Student: The target is an integrative and conjugative element protein of the TIGR02256 family from Nocardia, possibly a single domain of it.

Target sequence: MTYRINNTAIETIAKTAQQSRDGLETGGILLGIDHSGDVLITSAGTPGPNARRASHSFHRDLDHANQLSTLAWHTDGSQWIGEWHTHPSQDLRPSELDLTSYLRHVHDPELRLDRFIAIIVGLTAQQNVRMQTWIVTRTHVRSASLLISEADPH

Starting binder, a 67-residue minibinder: MKLFDDDDLFLALLIYLSGIYKGSDEELVEEIRRIMEEDEYVQDLIKQGVDLDEIAEKVFERYKKRR

The predicted pose of the binder on its target:
């Protein structure tokens, strides 16, 4: 089972996090392809104008997220597979509320998700981006490392 | 997974309850905290050294009977 991420997703996350200087969480959805546990994160969403941002929480702009999901599907068949958001504290662990949301997503029969991918992001005072990926299933939560996807002929 | 030692029971309860709890996410977090801190049945099981996953399963069975 492998977890890969395209450079463009990393760049969107880093740029969005670096532009957020107000002490509030920012984030967006993760879009990608999950083939029997081989996951490729193809892009990351921006927060959108109606995201609800606070110092300890982030709630996505649903209309913006739906628009990004539709575009991703038509571009390369990518689907909503998770979310990312920043922790101004630089603690890269999901909060209790984060965990609750993630676990309720994988238990929701309407969503039909076997796993939910979360990337928690921290930004140092030097503007360096740190990321930790978390994999949530109906029975466990664990950390994972991402491999950068190479754009090379197959 | 042993990511959060004090949260092992919290996470176990969350895993079991996430599919059946009807309130908000915030309400579920508070309910789990209440169970861990105030529920005499759960506190007794903790004192007996019962496995945390088994404690969470017993709480889950009680919730199923309420429905």
């Amino acid at each position: 089972m492998t977890y890969r991420i395209n450079n463009t997703a990393i760049e969107t996350i880093a740029k969005t996090a670096q532009q957020s200087r107000d002490g509030l969480e920012t984030g967006g959805i993760l879009l990608g392809i999950d083939h029997s546990g081989d996951v490729l994160i193809t892009s990351a969403g921006t927060p959108g104008p109606n995201a609800r941002r606070a110092s300890h929480s982030f709630h996505r702009d649903l209309d913006h997220a739906n628009q990004l999901s539709t575009l991703a599907w038509h571009t390369d068949g990518s689907q909503w597979i998770g979310e990312w958001h920043t922790h101004p504290s630089q603690d890269l662990r999901p909060s209790e509320l984060d965990l609750t949301s993630y676990l309720r997503h994988v238990h929701d029969p309407e969503l039909r998700l076997d796993r939910f991918i979360a990337i928690i992001v921290g930004l140092t005072a030097q503007q360096n981006v740190r990321m930790q990926t978390w994999i949530v299933t109906r029975t466990h939560v664990r950390s994972a490392s991402l491999l950068i996807s190479e754009a090379d002929p197959h | 997974m042993k990511l959060f030692d004090d949260d092992d029971l919290f996470l176990a309860l969350l895993i079991y309850l996430s599919g059946i709890y009807k309130g908000s996410d915030e309400e579920l977090v508070e309910e789990i905290r209440r169970i861990m801190e105030e529920d005499e049945y759960v506190q007794d099981l903790i004192k007996q050294g019962v496995d945390l996953d088994e404690i969470a399963e017993k709480v889950f069975e009680r919730y199923k009977k309420r429905r």

How do they sit together?

Tutor: All structures and binding outcomes here are computed, and none has been measured. The binder's first two helices lie against a helical stretch of the target, from Glu96 to His107, with the first also reaching target Thr139 and Val141. Between those helices, the backbone of binder Tyr21, Gly23 and Ser24 hydrogen-bonds to target Arg104. Binder Asp25 forms a salt bridge with that arginine, and binder Arg33 forms one with target Glu96. This design is our initial baseline.

Student: What happens with p.Met1Tyr + p.Asp25Trp?

Tutor: Binder Met1 grazes target Trp134 and Val141, while Asp25, in helix 2, rests on target Thr100 beside its salt bridge. The variant is predicted to bind far worse, with no reliable pose. Losing the charge pair is a plausible cause, though either mutation could contribute.

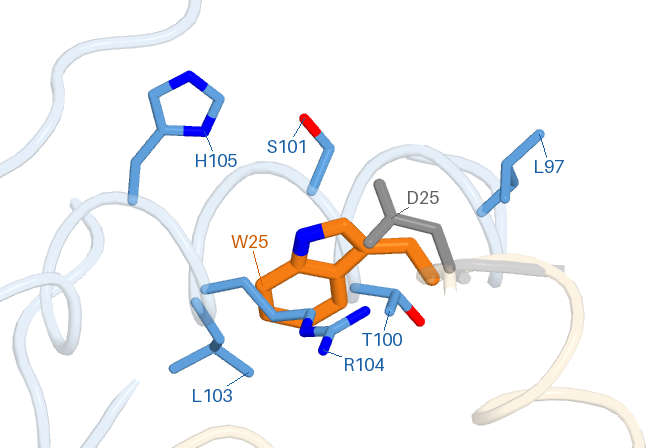
The p.Asp25Trp mutation is laid onto the baseline pose near target Thr100 and Arg104, with the old side chain gray, the new one orange and target residues blue. The close-ups each come from a single predicted structure, whose polar contacts are dashed; only those that persist from model to model count as bonds in the text.

Student: And p.Asp25Trp alone?

Tutor: This replaces the same partner of target Thr100 and Arg104 but keeps binder Met1. Predicted binding is again far worse, without a dependable pose, so this mutation is enough by itself. A bulky, neutral indole probably cannot stand in for a small carboxylate beside arginine.

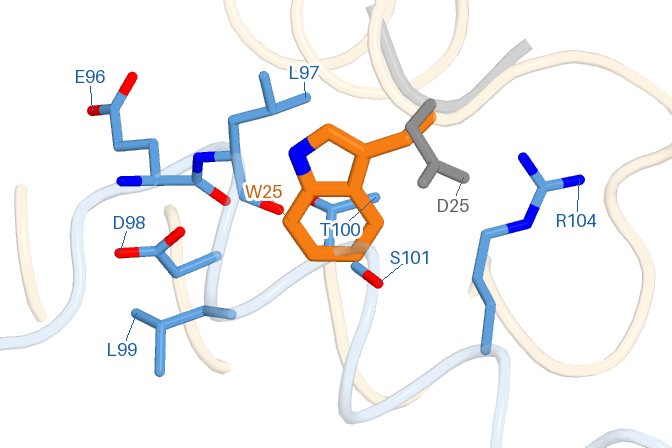
Here p.Asp25Trp is overlaid on the baseline pose, with target Leu97, Thr100 and Arg104.

Student: What about p.Phe10Val + p.Gly23Ala?

Tutor: Phe10, in binder helix 1, leans on target Glu96, and Gly23 offers its backbone to target Arg104. The pair is predicted to bind worse. Both contacts survive, and binder Leu3 and Ser18 gain contacts with target Val141 and Arg104 respectively, but binder Leu14 loses target Leu103. A smaller side chain or a less flexible loop may shift the helix.

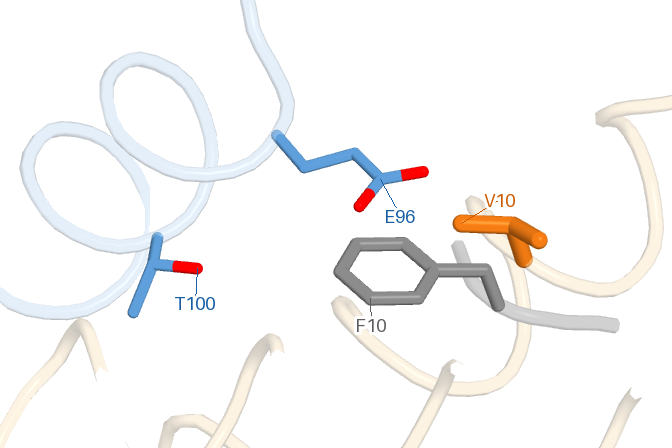
The p.Phe10Val site is shown with target Glu96 and Thr100.

Student: How does p.Phe4Tyr + p.Leu14Thr + p.Asp25His fare?

Tutor: Phe4, in the binder's opening loop, touches target Arg93, Pro94 and Leu99. Leu14, in helix 1, nestles against target Leu99, Thr100 and Leu103, and Asp25 pairs with Arg104. This variant is predicted to bind far worse, and its placement is uncertain. It removes both hydrophobic bulk and a negative charge, and either loss might explain that.

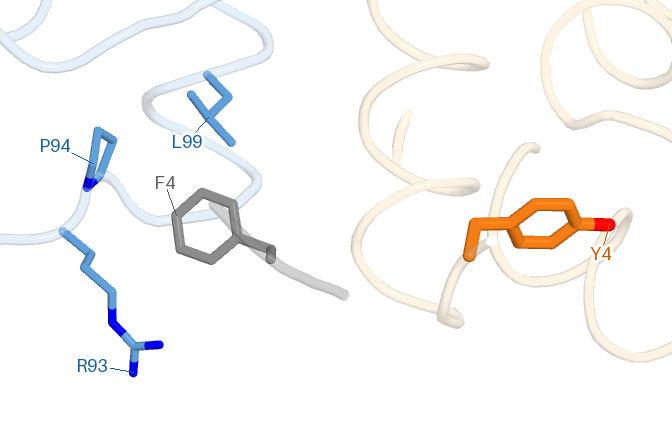
The p.Phe4Tyr mutation is superimposed on the baseline pose beside target Arg93, Pro94 and Leu99.

Student: What of p.Leu14Glu + p.Leu28Ala + p.Leu52Ile?

Tutor: Binder Leu14 and Leu28 both meet target Thr100, with Leu14 also covering the neighboring leucines. Leu52, in helix 4, has no persistent target contact. The combination is expected to bind far worse, and no trustworthy pose emerges. Burying glutamate against leucines is usually costly, and alanine could leave a gap.

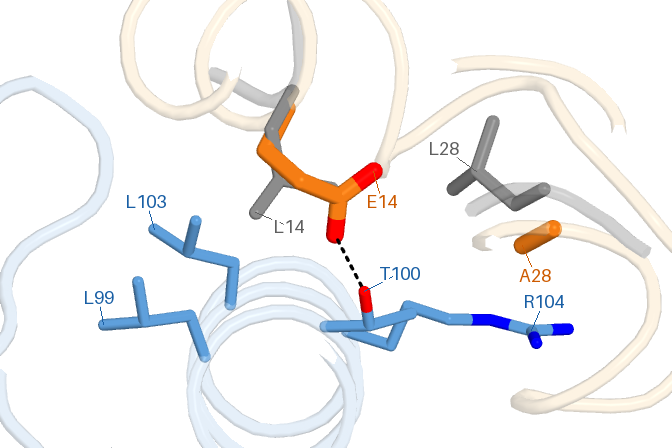
The p.Leu14Glu and p.Leu28Ala sites appear with target Leu99, Thr100, Leu103 and Arg104.

Student: What does p.Leu3Ile + p.Phe4Leu + p.Lys22Phe do?

Tutor: All are in binder loops. Leu3 brushes target Trp134, Phe4 lies on Arg93, Pro94 and Leu99, and Lys22 skims Arg104. Together they are predicted to bind worse. Ile3 settles against Trp134, but Leu4 misses Pro94, and Phe22 still only skims the arginine. Losing the ring's contact with proline may contribute, though no mutation is isolated.

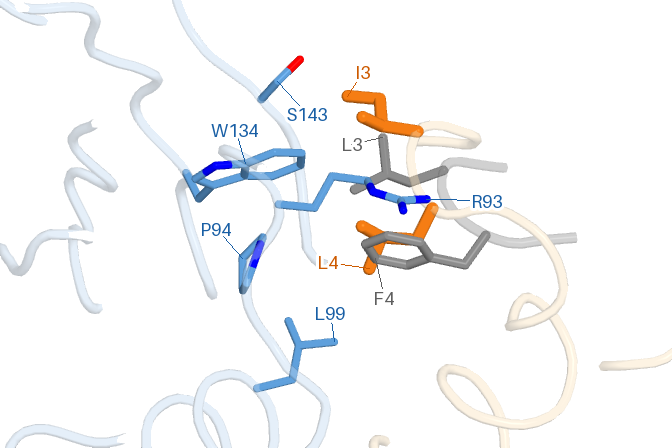
The p.Phe4Leu and p.Leu3Ile sites are drawn with target Arg93, Pro94, Leu99 and Trp134.

Student: And p.Leu13Ile + p.Lys47Asn + p.Val50Leu?

Tutor: These sit in binder helix 1, helix 3 and a loop, respectively, and none is in steady contact with the target. The variant is predicted to bind better and becomes the baseline. The new residues make no lasting contact either, and binder Phe4 loses target Arg93, so the contacts don't explain the gain. An effect on the binder's own fold is possible.

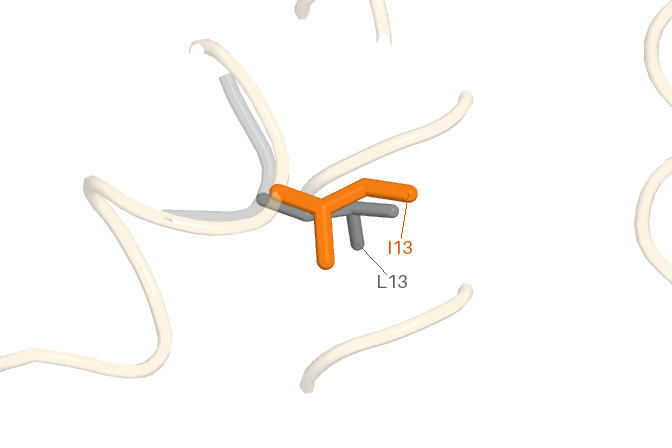
The p.Leu13Ile site is shown, with no target residue near enough to draw.

Student: What comes of p.Ile15Tyr + p.Gly19Val + p.Tyr21Glu?

Tutor: Ile15, in binder helix 1, fits against target Leu103 and Thr139. In the following loop, Gly19 grazes target His107 and the Tyr21 backbone binds Arg104. The prediction is that this binds far worse. Tyr15 keeps Leu103 but trades Thr139 for His107 and Arg138, Val19 meets His107, and Glu21 retains the backbone bond. Binder Ser18 loses His107, suggesting that the larger neighbors crowd it out.

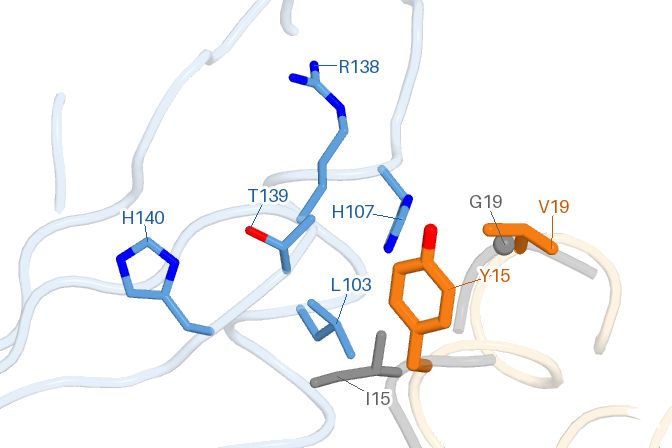
The p.Ile15Tyr and p.Gly19Val sites appear with target Leu103, His107, Arg138 and Thr139.

Student: How about p.Phe10Trp + p.Leu11Glu + p.Leu28Ile?

Tutor: Binder Phe10, Leu11 and Leu28 rest on target Glu96, Val141 and Thr100, respectively. Modelled binding is far worse, with no settled arrangement. Glutamate is a poor chemical match for valine, though the larger ring or isoleucine's branching could also disturb the fit.

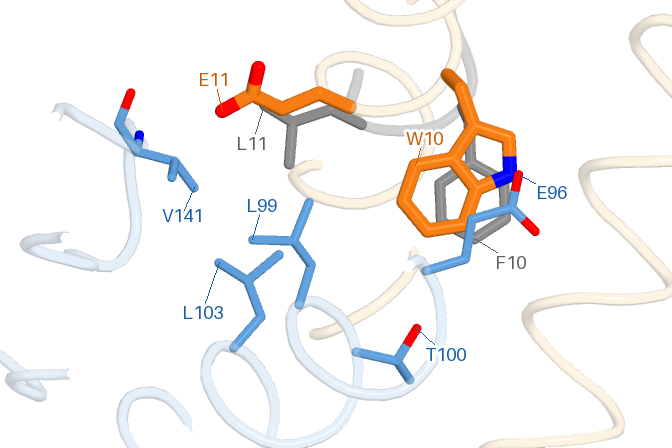
The p.Phe10Trp and p.Leu11Glu sites are shown with target Glu96, Leu99 and Val141.

Student: What happens with p.Leu14Phe + p.Arg33Leu?

Tutor: Binder Leu14 covers target Leu99, Thr100 and Leu103, and Arg33, in helix 2, pairs with target Glu96. This variant is predicted to bind far worse and lacks a convincing pose. Leucine cannot make the salt bridge, and phenylalanine may be too large despite being hydrophobic. Their effects can't be separated.

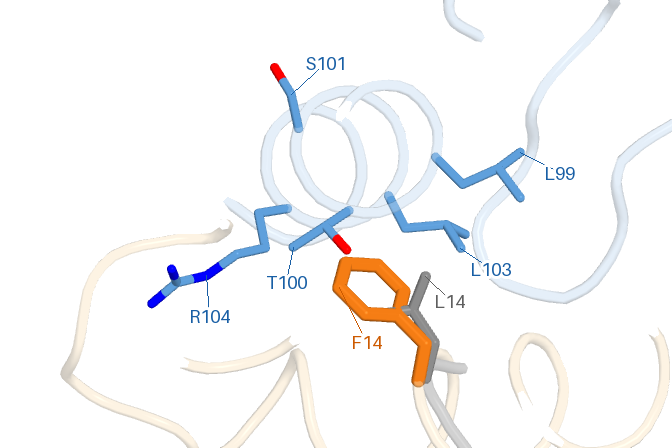
The p.Leu14Phe mutation is laid onto the baseline pose near target Leu99, Thr100 and Leu103.

Student: And p.Asp25Ser + p.Leu28Met + p.Val29Ile?

Tutor: Along binder helix 2, Asp25 meets target Thr100 and Arg104, Leu28 meets Thr100, and Val29 meets Glu96 and Leu97. The trio is predicted to bind far worse. Ser25 hydrogen-bonds to Thr100 and Arg104, Met28 keeps Thr100, and Ile29 adds it. Binder Ser18 swaps packing for a hydrogen bond at target His107, while binder Tyr21 loses its bond to Arg104. Neutral hydrogen bonds seem a poor substitute for the salt bridge.

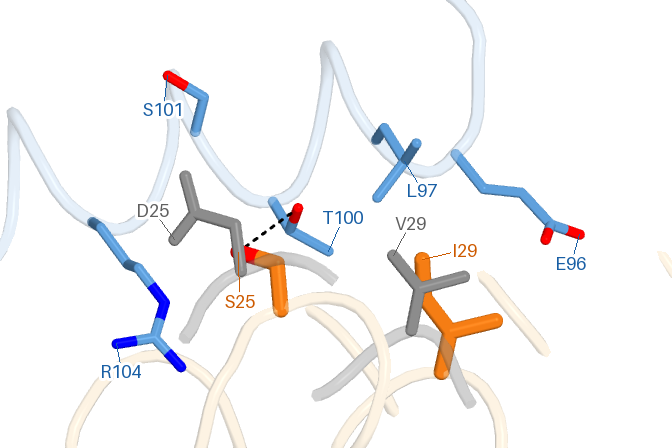
The p.Asp25Ser and p.Val29Ile sites are drawn with target Glu96, Leu97, Thr100 and Arg104.

Student: What does p.Asp25Ser do by itself?

Tutor: Only the aspartate facing target Thr100 and Arg104 changes. That suffices for the variant to be predicted to bind far worse, with no reliable pose. Since small serine and large tryptophan each do this alone, the missing negative charge is a likelier explanation than size.

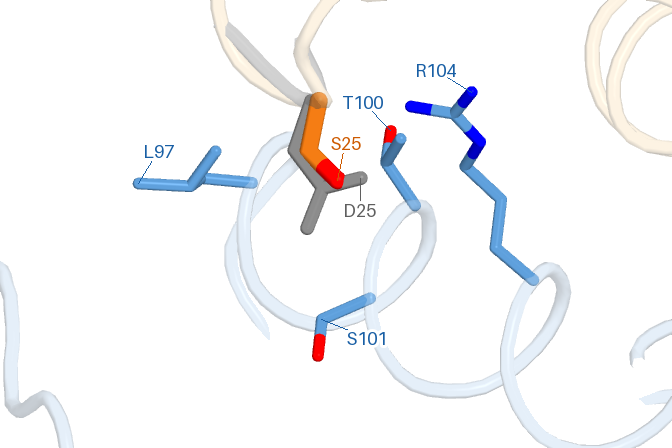
Here p.Asp25Ser is overlaid on the baseline pose beside target Thr100, Ser101 and Arg104.

Student: What about p.Ser18Ala + p.Arg67Gln?

Tutor: Ser18, at the end of binder helix 1, sits against target Leu103, Arg104 and His107. The terminal Arg67 has no regular target partner. This pair is predicted to bind better, so it is the new baseline. Ala18 keeps the same neighbors, and Gln67 stays clear of the interface. Alanine favors helices and avoids burying a hydroxyl, which may help, although the other mutation could share the credit.

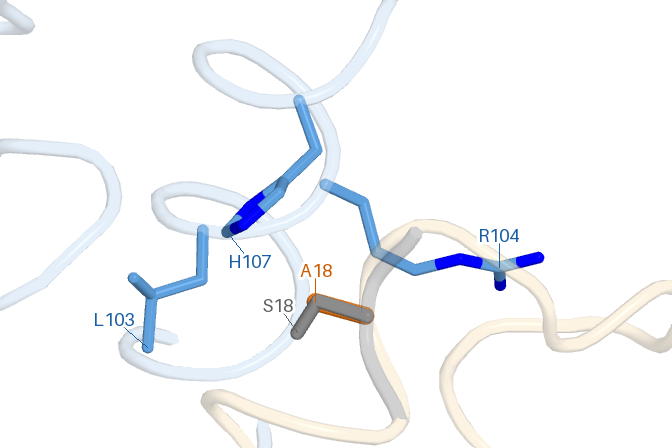
The p.Ser18Ala site is shown with target Leu103, Arg104 and His107.

Student: And p.Ser24Ala?

Tutor: Binder Ser24, just before helix 2, bonds to target Arg104 through its backbone. With alanine, the design is predicted to bind far worse, and the pose is uncertain. Alanine has the same backbone atoms, so the explanation may be indirect. Serine often caps the start of a helix, and its hydroxyl could hold this loop and Asp25 in position.

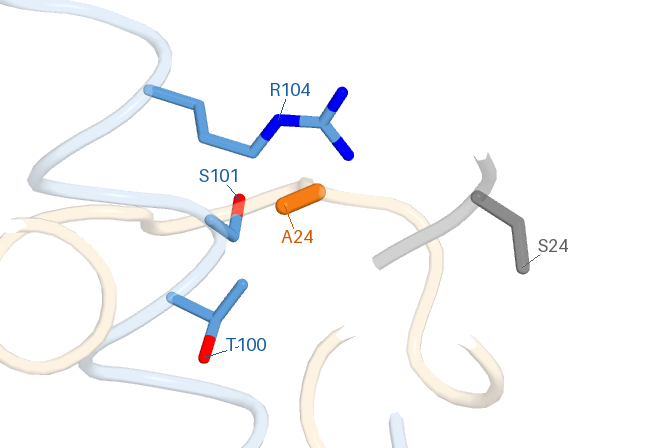
The p.Ser24Ala mutation is superimposed on the baseline pose near target Thr100, Ser101 and Arg104.

Student: How does p.Gly19Pro fare?

Tutor: Binder Gly19 makes only glancing contact with target His107. Predicted binding is about the same, and the baseline stays. Pro19 presses against His107, but binder Ala18 loses both that residue and Arg104, so the gain and losses may cancel.

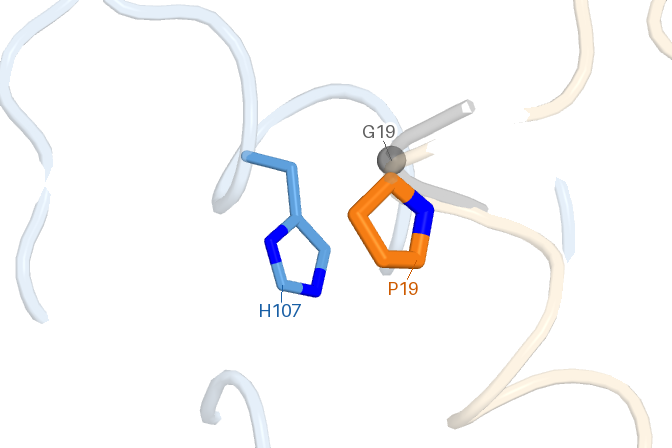
The p.Gly19Pro site appears beside target His107.

Student: What of p.Phe60Lys?

Tutor: Phe60 is in binder helix 4, with no sustained target contact. The variant is predicted to bind better and takes over as the baseline. Lys60 also stays off the target, and binder Asp25 loses a contact with target Ser101. The interface offers no clear explanation, though lysine may suit the binder's own surface.

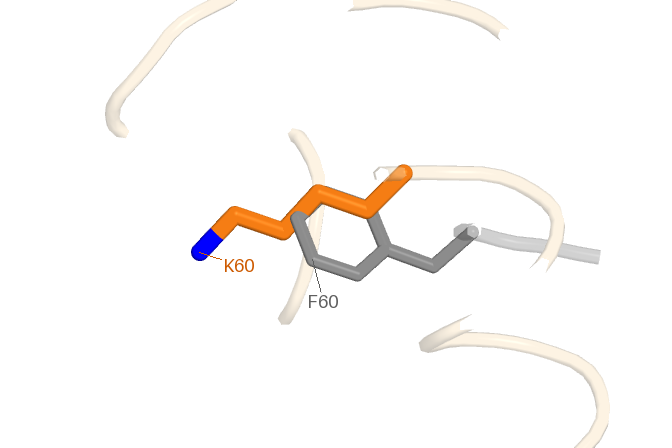
The p.Phe60Lys site is shown, with no target residue within drawing range.

Student: What happens with p.Leu14Asn + p.Leu28Ile?

Tutor: These binder leucines share target Thr100, and Leu14 also touches Leu99 and Leu103. The result is predicted to bind far worse. Asn14 hydrogen-bonds to Thr100 and keeps Leu103 but loses Leu99, while Ile28 stays on Thr100. Binder Asp7, Leu11 and Ile15 pick up target Arg93, Leu99 and His140, respectively. However, binder Ala18 loses Leu103 and Arg104, and Tyr21 loses its backbone bond. Helix 1 appears to shift, perhaps because asparagine fills leucine's place poorly.

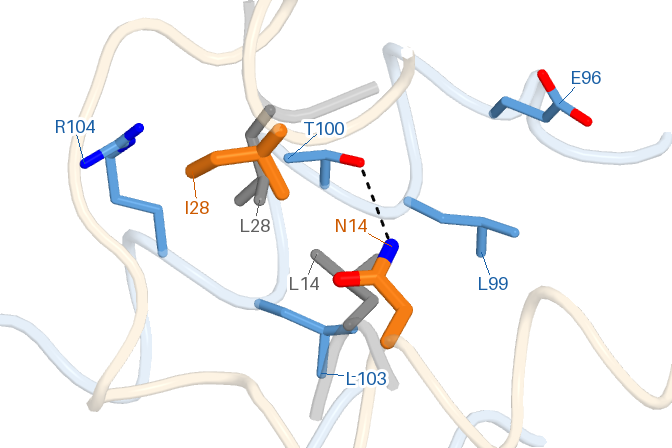
The p.Leu14Asn and p.Leu28Ile sites are drawn with target Leu99, Thr100 and Leu103.

Student: And p.Ile15Asp + p.Ala18Phe + p.Gly19Arg?

Tutor: Binder Ile15 lies on target Leu103 and Thr139, Ala18 tucks against Leu103, Arg104 and His107, and Gly19 brushes His107. This variant is expected to bind far worse. Asp15 trades its packing for a hydrogen bond to His107, Phe18 keeps alanine's neighbors, and Arg19 still only brushes His107. Binder Asp7 gains target Arg93, Leu99 and Val141, but Leu14 loses Leu99, and binder Tyr21 and Gly23 release Arg104. The added bulk may pry the loop away, while aspartate removes hydrophobic contact.

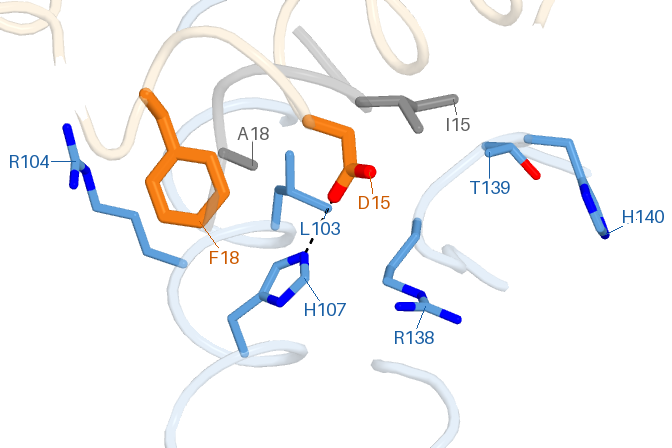
The p.Ile15Asp and p.Ala18Phe sites appear with target Leu103, Arg104, His107 and Thr139.

Student: Which design comes out best overall?

Tutor: The one carrying p.Leu13Ile + p.Ser18Ala + p.Lys47Asn + p.Val50Leu + p.Phe60Lys + p.Arg67Gln. It is predicted to bind far better than the start, with a confidently modelled interface. Of its mutated residues, only Ala18 steadily touches the target.

Final sequence: MKLFDDDDLFLAILIYLAGIYKGSDEELVEEIRRIMEEDEYVQDLINQGLDLDEIAEKVKERYKKRQ

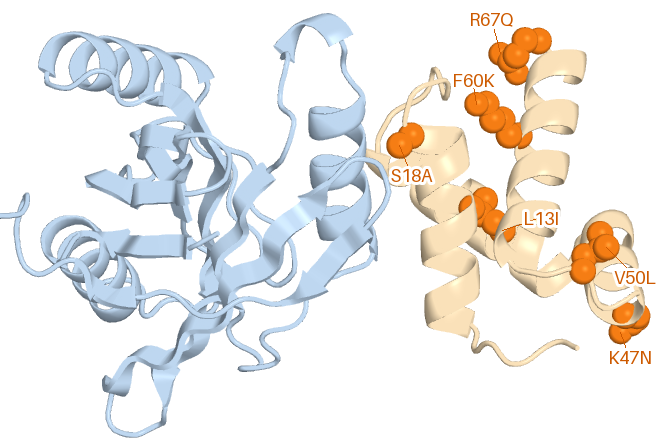
The final complex shows the target in pale blue and the binder in pale orange, with side chains that differ from the start as orange spheres.

Student: So what does this target want from a binder?

Tutor: The predictions favor holding target Arg104 with binder Asp25 and the backbone of residues 21, 23 and 24, keeping serine at 24. Single mutations support Asp25 and Ser24 most directly.

Mostly from combined mutations, they also favor medium-sized hydrophobic side chains on the binder: Leu14 and Ile15 around target Leu103, Leu11 on Val141, and Leu28 and Val29 by Thr100. A small residue at binder position 18 suits the space beside target His107, while binder Phe10 and Arg33 offer target Glu96 packing and a countercharge.

They disfavor removing the charge at 25, putting polar residues at 11, 14 or 15, and adding bulk at 14, 15 or 18. New contacts are not expected to make up for loosening the hold on target Arg104.